# Fitting a nanobody to a bS18 acetyltransferase

The site on this target, the [ribosomal protein bS18]-alanine N-acetyltransferase from Myxococcales, posed a problem of mixed chemistry. Its strands and loops set acidic and basic side chains among aromatic and aliphatic ones, so a binder had to cover greasy surface without leaving buried charges unpaired.

Target sequence: MSEGVRRRATAADLAPITALDARCFGNPWSEEIYRQELERSLSRLMVLEADGRIVGLSCTWVVGDEAHLLRIATVPELRRRGLGRELLRAAIDDAIAAGCAIMLLEVAAANEPARALYEAFGFEELARRKGYYKRPPDDAVVMQRRLRARDMPA

Starting nanobody: EVQLVESGGGTVQPGGSLRLSCEVSGTDFSFYRLGWDRQAPGKQRELVATIYSGDVTRYADSVKGRFAISRDKDKNTVYLEMNNLKPEDTAVYYCDVIFSYGDGGPLPISWGQGTQVTVSS

Folding the sequences together gives this model.
Amino acid sequence: MSEGVRRRATAADLAPITALDARCFGNPWSEEIYRQELERSLSRLMVLEADGRIVGLSCTWVVGDEAHLLRIATVPELRRRGLGRELLRAAIDDAIAAGCAIMLLEVAAANEPARALYEAFGFEELARRKGYYKRPPDDAVVMQRRLRARDMPA
Amino acid sequence: EVQLVESGGGTVQPGGSLRLSCEVSGTDFSFYRLGWDRQAPGKQRELVATIYSGDVTRYADSVKGRFAISRDKDKNTVYLEMNNLKPEDTAVYYCDVIFSYGDGGPLPISWGQGTQVTVSS
């Protein structure tokens, strides 16, 4: 079994992406939201394909020298195979290759597994936004990681 | 619809000061990131200063120590104080905002129309 191929999403991936999102999140993104991401020039919507199936996704914006990780998910049945770690590492590598100095994300305060993953990858808490999430209600923790910025242009 | 209006640009001599304003309307003033960018003729757009949720700030090396970004939550306004201006700071300055990654999807990034800053000897 290959570990999968990471590639940019296409319009044909929108239905499987939407289905994956709905399995992973309490307030899933719609297909129309993902279609908009395919059209945004600042957006990089990536999928992880294994055995002809979409098993993971990530969505990142690049704004100036900042990378913003908006969404990351893997199929629940493959969770213990490290796919989330590989997607996160790849998103960080993409941000470095794009010349970004910093990477940011938001995560639910109660999502301890995700926060631990991000901390293991060098992210740290920057701020909190109280009451940001609604389903279920929760604060958003804004996390940041510095990238190798000293050699990158602004 | 979110609207951003930059103001405060103008012409100053080297060493002068200006204060730019970015007024945000059309939504509440709960953002995680607002930035000031600039674009000089024939140059790429570059990030100048950023303010994040929690009032944490970050600056480009070229302006660090000379520019200061701040916000007034009561007026839904973000400011860029520019001191010791140099001819190299001549550009159109834009503000942009990211309000959220979206609990049901991200809001589009919003850009203002820009304000001209000219530093001439």

All structures and binding effects here were computed, not measured, and may be mistaken. Residues are numbered sequentially along each chain, not by an antibody scheme. Each step modified the current lead, the best design up to that point.

## The three binding loops

The first step, Y52N+G54L+G105T, greatly weakened predicted affinity. In CDR2, Tyr52 had hydrogen-bonded to target Glu66 and rested against Leu104 and Leu126, while both glycines only grazed the target. The variant could not be placed reliably, so no single replacement could be blamed.

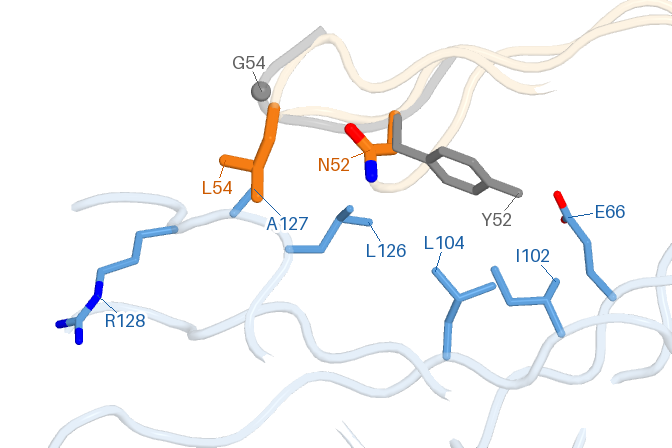
Y52N and G54L overlaid on the earlier pose, with old side chains gray, new ones orange and target residues, including Glu66, Leu104 and Leu126, blue. Throughout, dashed lines are the polar contacts of just the one model drawn; only those that persist from model to model count as bonds in the text.

With Y32R in CDR1, modelled recognition deteriorated. The tyrosine had lain against target His68, Arg129 and Val142, whereas arginine touched His68 and Glu106. A positive charge probably suited the neighbourhood of target Arg129 less well than a ring did.

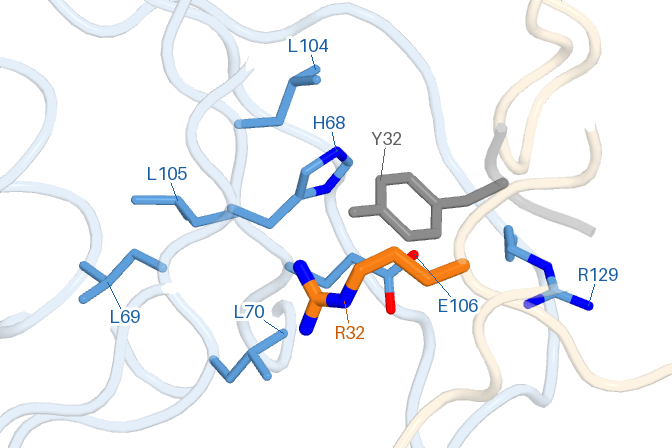
Y32R near target His68, Glu106 and Arg129.

P108Y in CDR3 brought a large gain in predicted affinity, and this variant became the current lead. Both side chains merely brushed target Arg40 and Trp61, so local contacts did not explain the gain. Removing proline may have let the loop resettle: binder Asp103 gained a backbone hydrogen bond to target Tyr132, and binder Phe31 replaced Phe99 as a backbone partner of target Arg129.

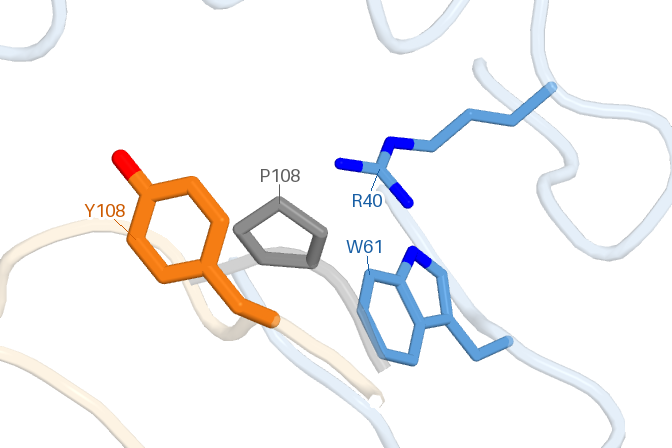
P108Y beside target Arg40 and Trp61.

## The target's strands and acidic turn

Computed binding for V56T seemed level with the current lead, which was retained. Valine and the similarly shaped threonine both leaned on target Leu126, suggesting that this CDR2 contact tolerated a hydroxyl.

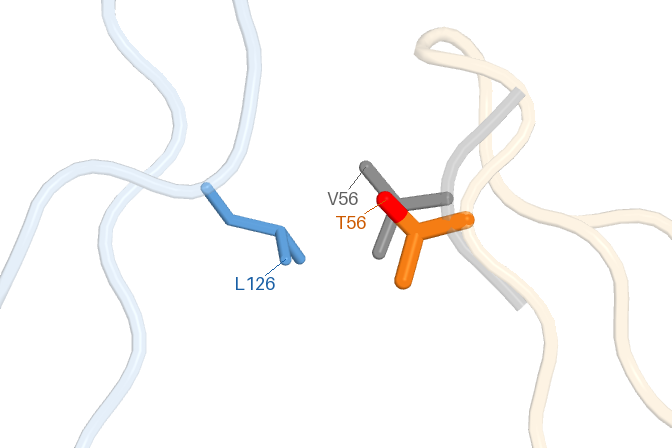
V56T beside target Leu126.

The CDR3 replacement I98Q weakened predicted affinity. Glutamine exchanged isoleucine's nonpolar contact with target His68 for a hydrogen bond, which perhaps did not repay the cost of stripping water from an amide.

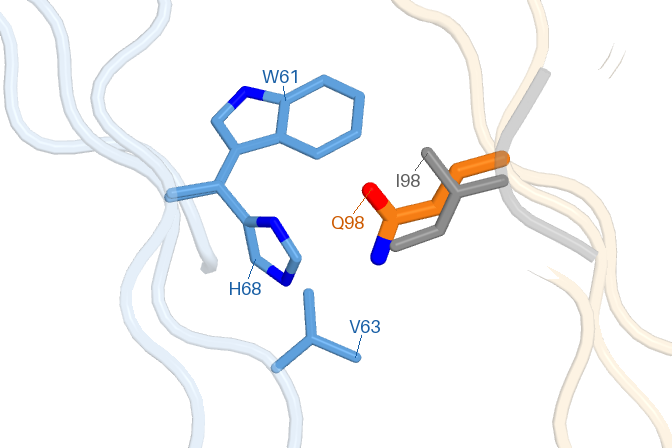
I98Q among target Trp61, Val63 and His68.

When R58A was made in CDR2, modelled recognition declined. Arginine had formed salt bridges with target Asp65 and Glu66 and lain against Ile102. Alanine kept no lasting contact, apparently depriving this acidic turn of a useful countercharge.

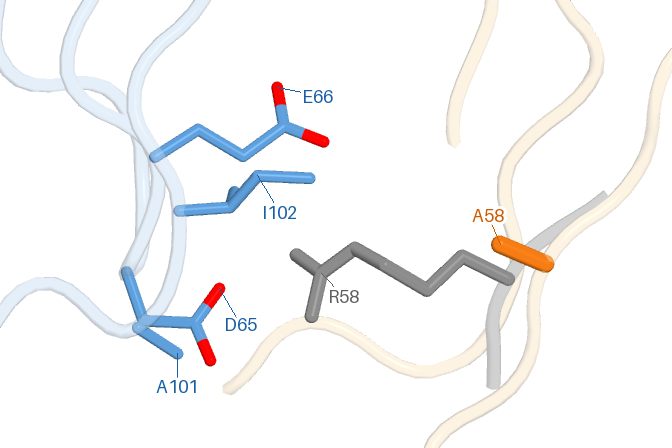
R58A facing target Asp65, Glu66 and Ile102.

## The aromatic patch and the leucine pair

As a result of L107Y in CDR3, predicted affinity rose, and the replacement was carried forward. Leucine had contacted target Trp61 and Leu70. Tyrosine kept both, reached Trp29 and hydrogen-bonded to Glu106. A ring with a polar tip seemed well matched to a hydrophobic patch bordered by a carboxylate.

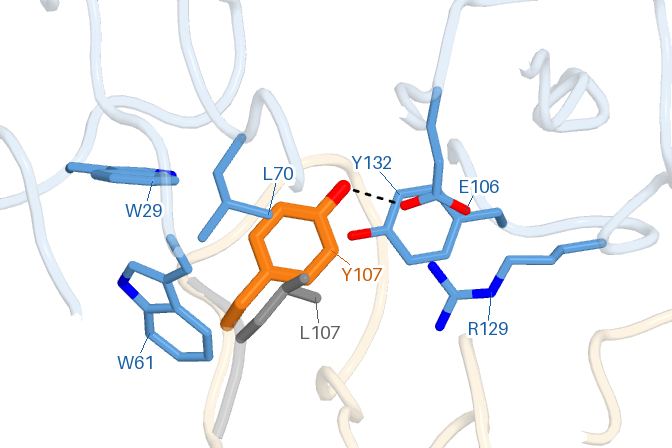
L107Y among target Trp29, Trp61, Leu70 and Glu106.

Modelled binding for Y52F was about equal to that of the current lead, which stayed in place. Phenylalanine gave up the hydrogen bond to target Glu66 but still covered Leu104 and Leu126, implying that the ring mattered more than its hydroxyl.

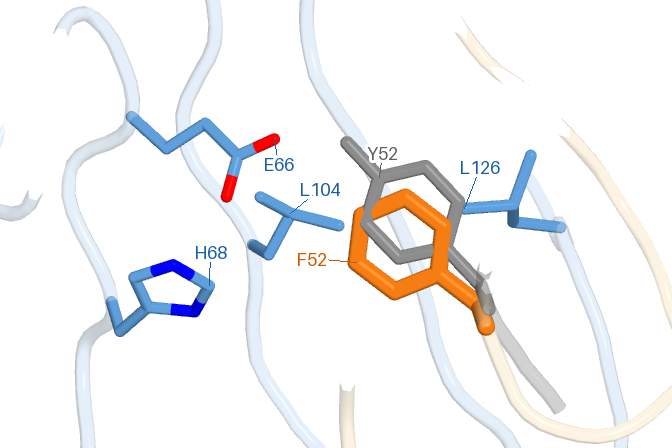
Y52F near target Glu66, Leu104 and Leu126.

## Charged side chains across the site

R33N+T50Y+S53E sharply weakened predicted affinity. Binder Arg33 had formed a salt bridge with target Glu66, while binder Thr50 and Ser53 made only glancing contacts. No dependable pose emerged. Losing the bridge was a plausible cause, though this step did not isolate it.

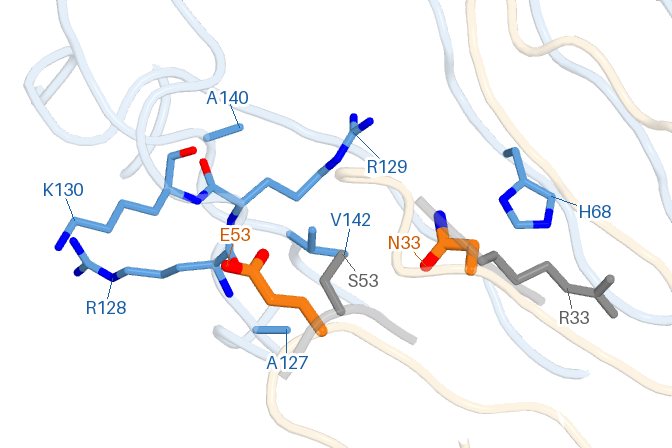
R33N and S53E overlaid on the earlier pose, near target His68, Ala127 and Arg129.

With S53D, predicted recognition continued essentially unaltered, and the replacement was not kept. Serine had skimmed target Ala127 and Arg129, and aspartate formed a salt bridge with the latter. Competition from water may have cancelled the benefit of that pairing.

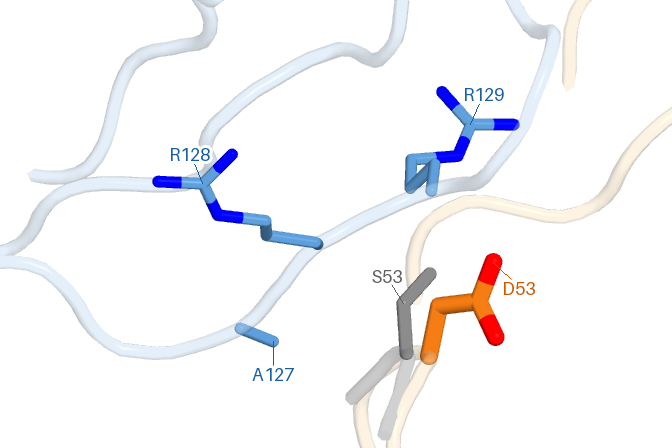
S53D beside target Ala127, Arg128 and Arg129.

Through D103P in CDR3, computed affinity was neither gained nor lost, and aspartate stayed. It had hydrogen-bonded to target Asn27, Tyr132, Lys134 and Arg135, also pairing with the last by charge. Proline simply rested on target Tyr132 and Tyr133. Either the polar network was worth little, or packing and rigidity made up for it.

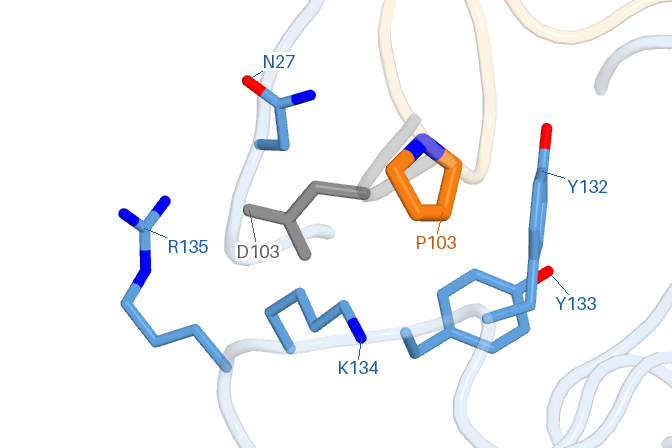
D103P near target Asn27, Tyr132, Tyr133 and Arg135.

## Ring contacts and the loop around target Tyr132

Predicted binding for F31L+Y52E+Y107E was far weaker than for the current lead. Binder Glu52 left target Leu104 and Leu126 for a salt bridge with Arg129, binder Glu107 hardly reached target Trp61, and binder Leu31 lacked the earlier backbone bond to target Arg129. The whole pose shifted. Charges were probably poor substitutes for rings on hydrophobic surfaces, although the effects could not be separated.

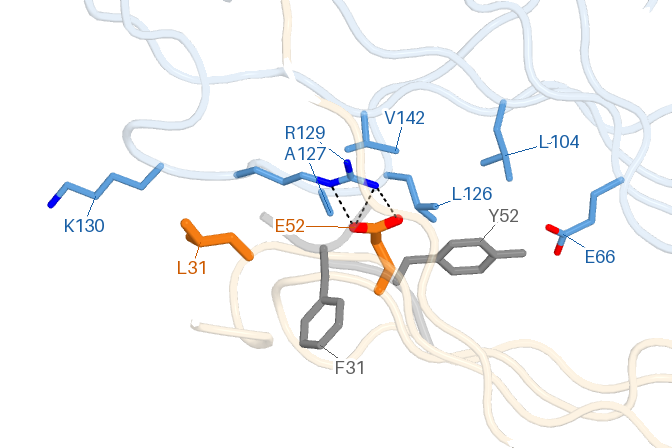
Y52E and F31L near target Leu104, Leu126 and Arg129.

T50S+I98V+Y107W lowered expected affinity. Binder Ser50 gained a hydrogen bond to target Glu66, but the shorter Val98 withdrew from target His68. Binder Trp107 touched target Trp61, His68 and Leu70 while losing Trp29 and Glu106. Together, the losses apparently outweighed the gains.

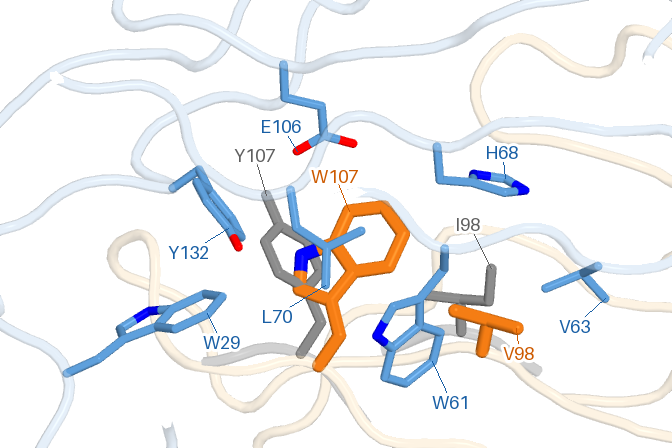
Y107W and I98V among target Trp29, Trp61, His68 and Glu106.

Once Y52F+S100T+G102S was introduced, modelled recognition improved, and all three replacements entered the current lead. Phe52 again covered the target's leucine pair. In CDR3, Thr100 kept serine's hydrogen bond to target Tyr132 and added one to Arg129. Binder Ser102 made a backbone hydrogen bond to target Tyr132, which glycine had only grazed. Since Y52F alone had been neutral, the CDR3 changes were the likelier source, but neither was tested separately.

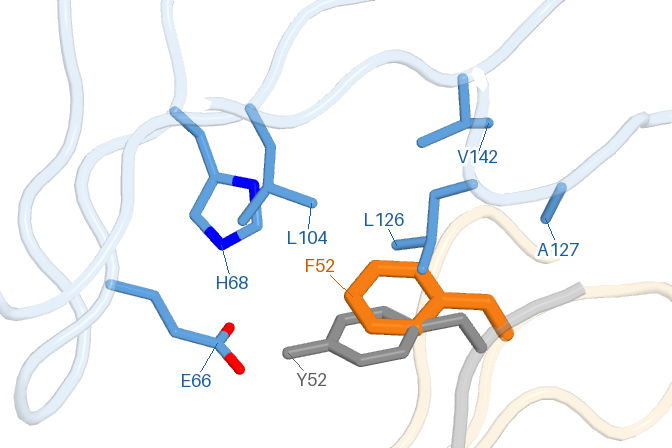
Y52F beside target Glu66, Leu104 and Leu126.

Following F52L+I98W+I109L, much predicted affinity was lost. Binder Leu52 no longer covered the leucine pair, and binder Leu109 kept target Trp61 but released Leu42 and Val63. The bulky Trp98 reached target Val63 without rescuing the combination. All three side chains remained hydrophobic, suggesting that shape mattered too.

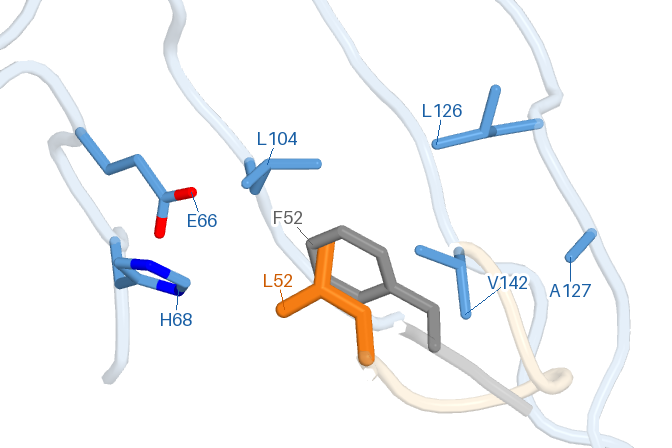
F52L near target His68, Leu104 and Leu126.

## Around target Arg129 and Glu66

Computed binding for Y32W+S53E+G105P fell below that of the current lead. Binder Trp32 lost tyrosine's hydrogen bond to target His68 and its contacts with Glu106 and Val142. Binder Glu53, like serine, lay against target Arg129 without a salt bridge. Binder Pro105 met target Trp29 and Ile33 but lacked glycine's backbone bond to Tyr132. Either lost hydrogen bond could have contributed.

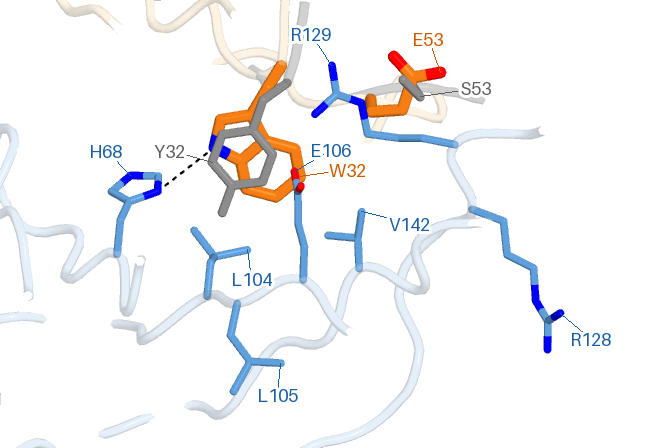
Y32W and S53E near target His68, Glu106, Arg129 and Val142.

R58S severely weakened predicted affinity. It removed the arginine that bridged target Asp65 and Glu66, and no reliable pose was found. Together with R58A, this pointed to a need for a long, positive side chain, though the contacts did not explain why serine fared worse.

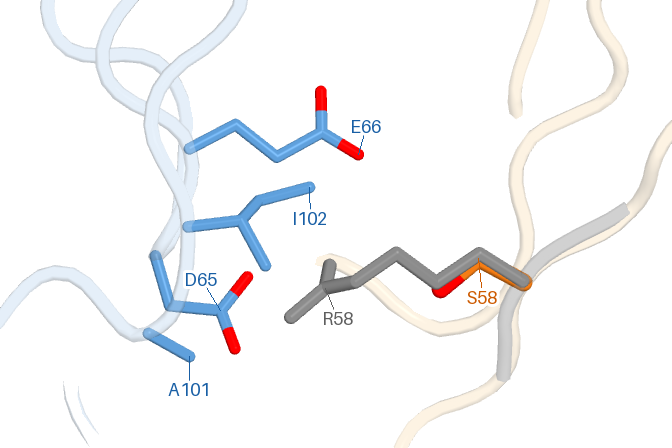
R58S overlaid on the earlier pose, beside target Asp65, Glu66 and Ile102.

With F31I in CDR1, modelled recognition stayed much the same, and phenylalanine was retained. Both residues hydrogen-bonded to target Arg129 through the backbone, which probably made the side chain secondary.

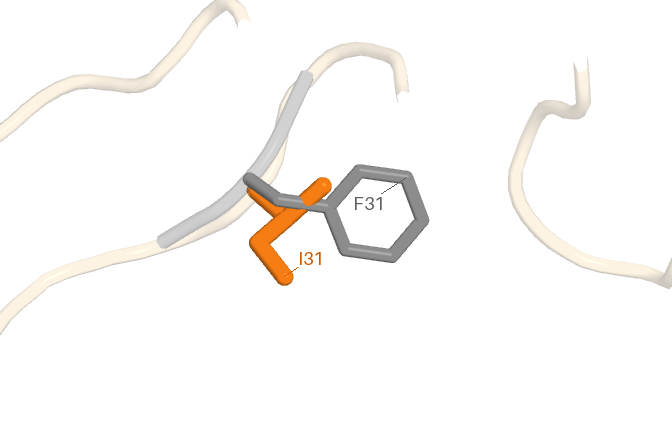
F31I, with no target residue close enough to be drawn.

## The assembled interface

The best design carried Y52F+S100T+G102S+L107Y+P108Y. It was predicted to bind far better than the starting nanobody, and its interface was modelled with confidence.

Final sequence: EVQLVESGGGTVQPGGSLRLSCEVSGTDFSFYRLGWDRQAPGKQRELVATIFSGDVTRYADSVKGRFAISRDKDKNTVYLEMNNLKPEDTAVYYCDVIFTYSDGGPYYISWGQGTQVTVSS

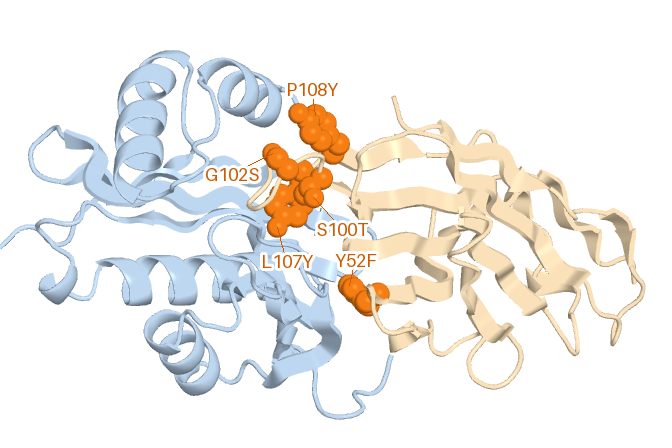
The final complex, with the target pale blue, the binder pale orange and side chains that differ from the start as orange spheres.

The predictions favored positive charge facing target Asp65 and Glu66, supplied by binder Arg58 and probably Arg33. On the neighbouring strands, they favored phenylalanine or tyrosine at binder position 52 over target Leu104 and Leu126, with binder Tyr32 and Ile98 against target His68.

In CDR3, they preferred Tyr107, which joined hydrophobic packing to a hydrogen bond with target Glu106, and Tyr108, whose large benefit remained unexplained. The small polar residues Thr100 and Ser102, near target Tyr132, were supported only in combination. Binder positions 31, 53, 56 and 103 each tolerated a replacement without gain.

The predictions argued against shortening binder Arg58, putting arginine at position 32 or putting glutamine at 98. Less directly, they also disfavored exchanging the rings at 52 and 107 for acidic or smaller side chains. An added hydrogen bond or salt bridge did not by itself ensure better predicted binding, and seemed most useful where the existing packing survived.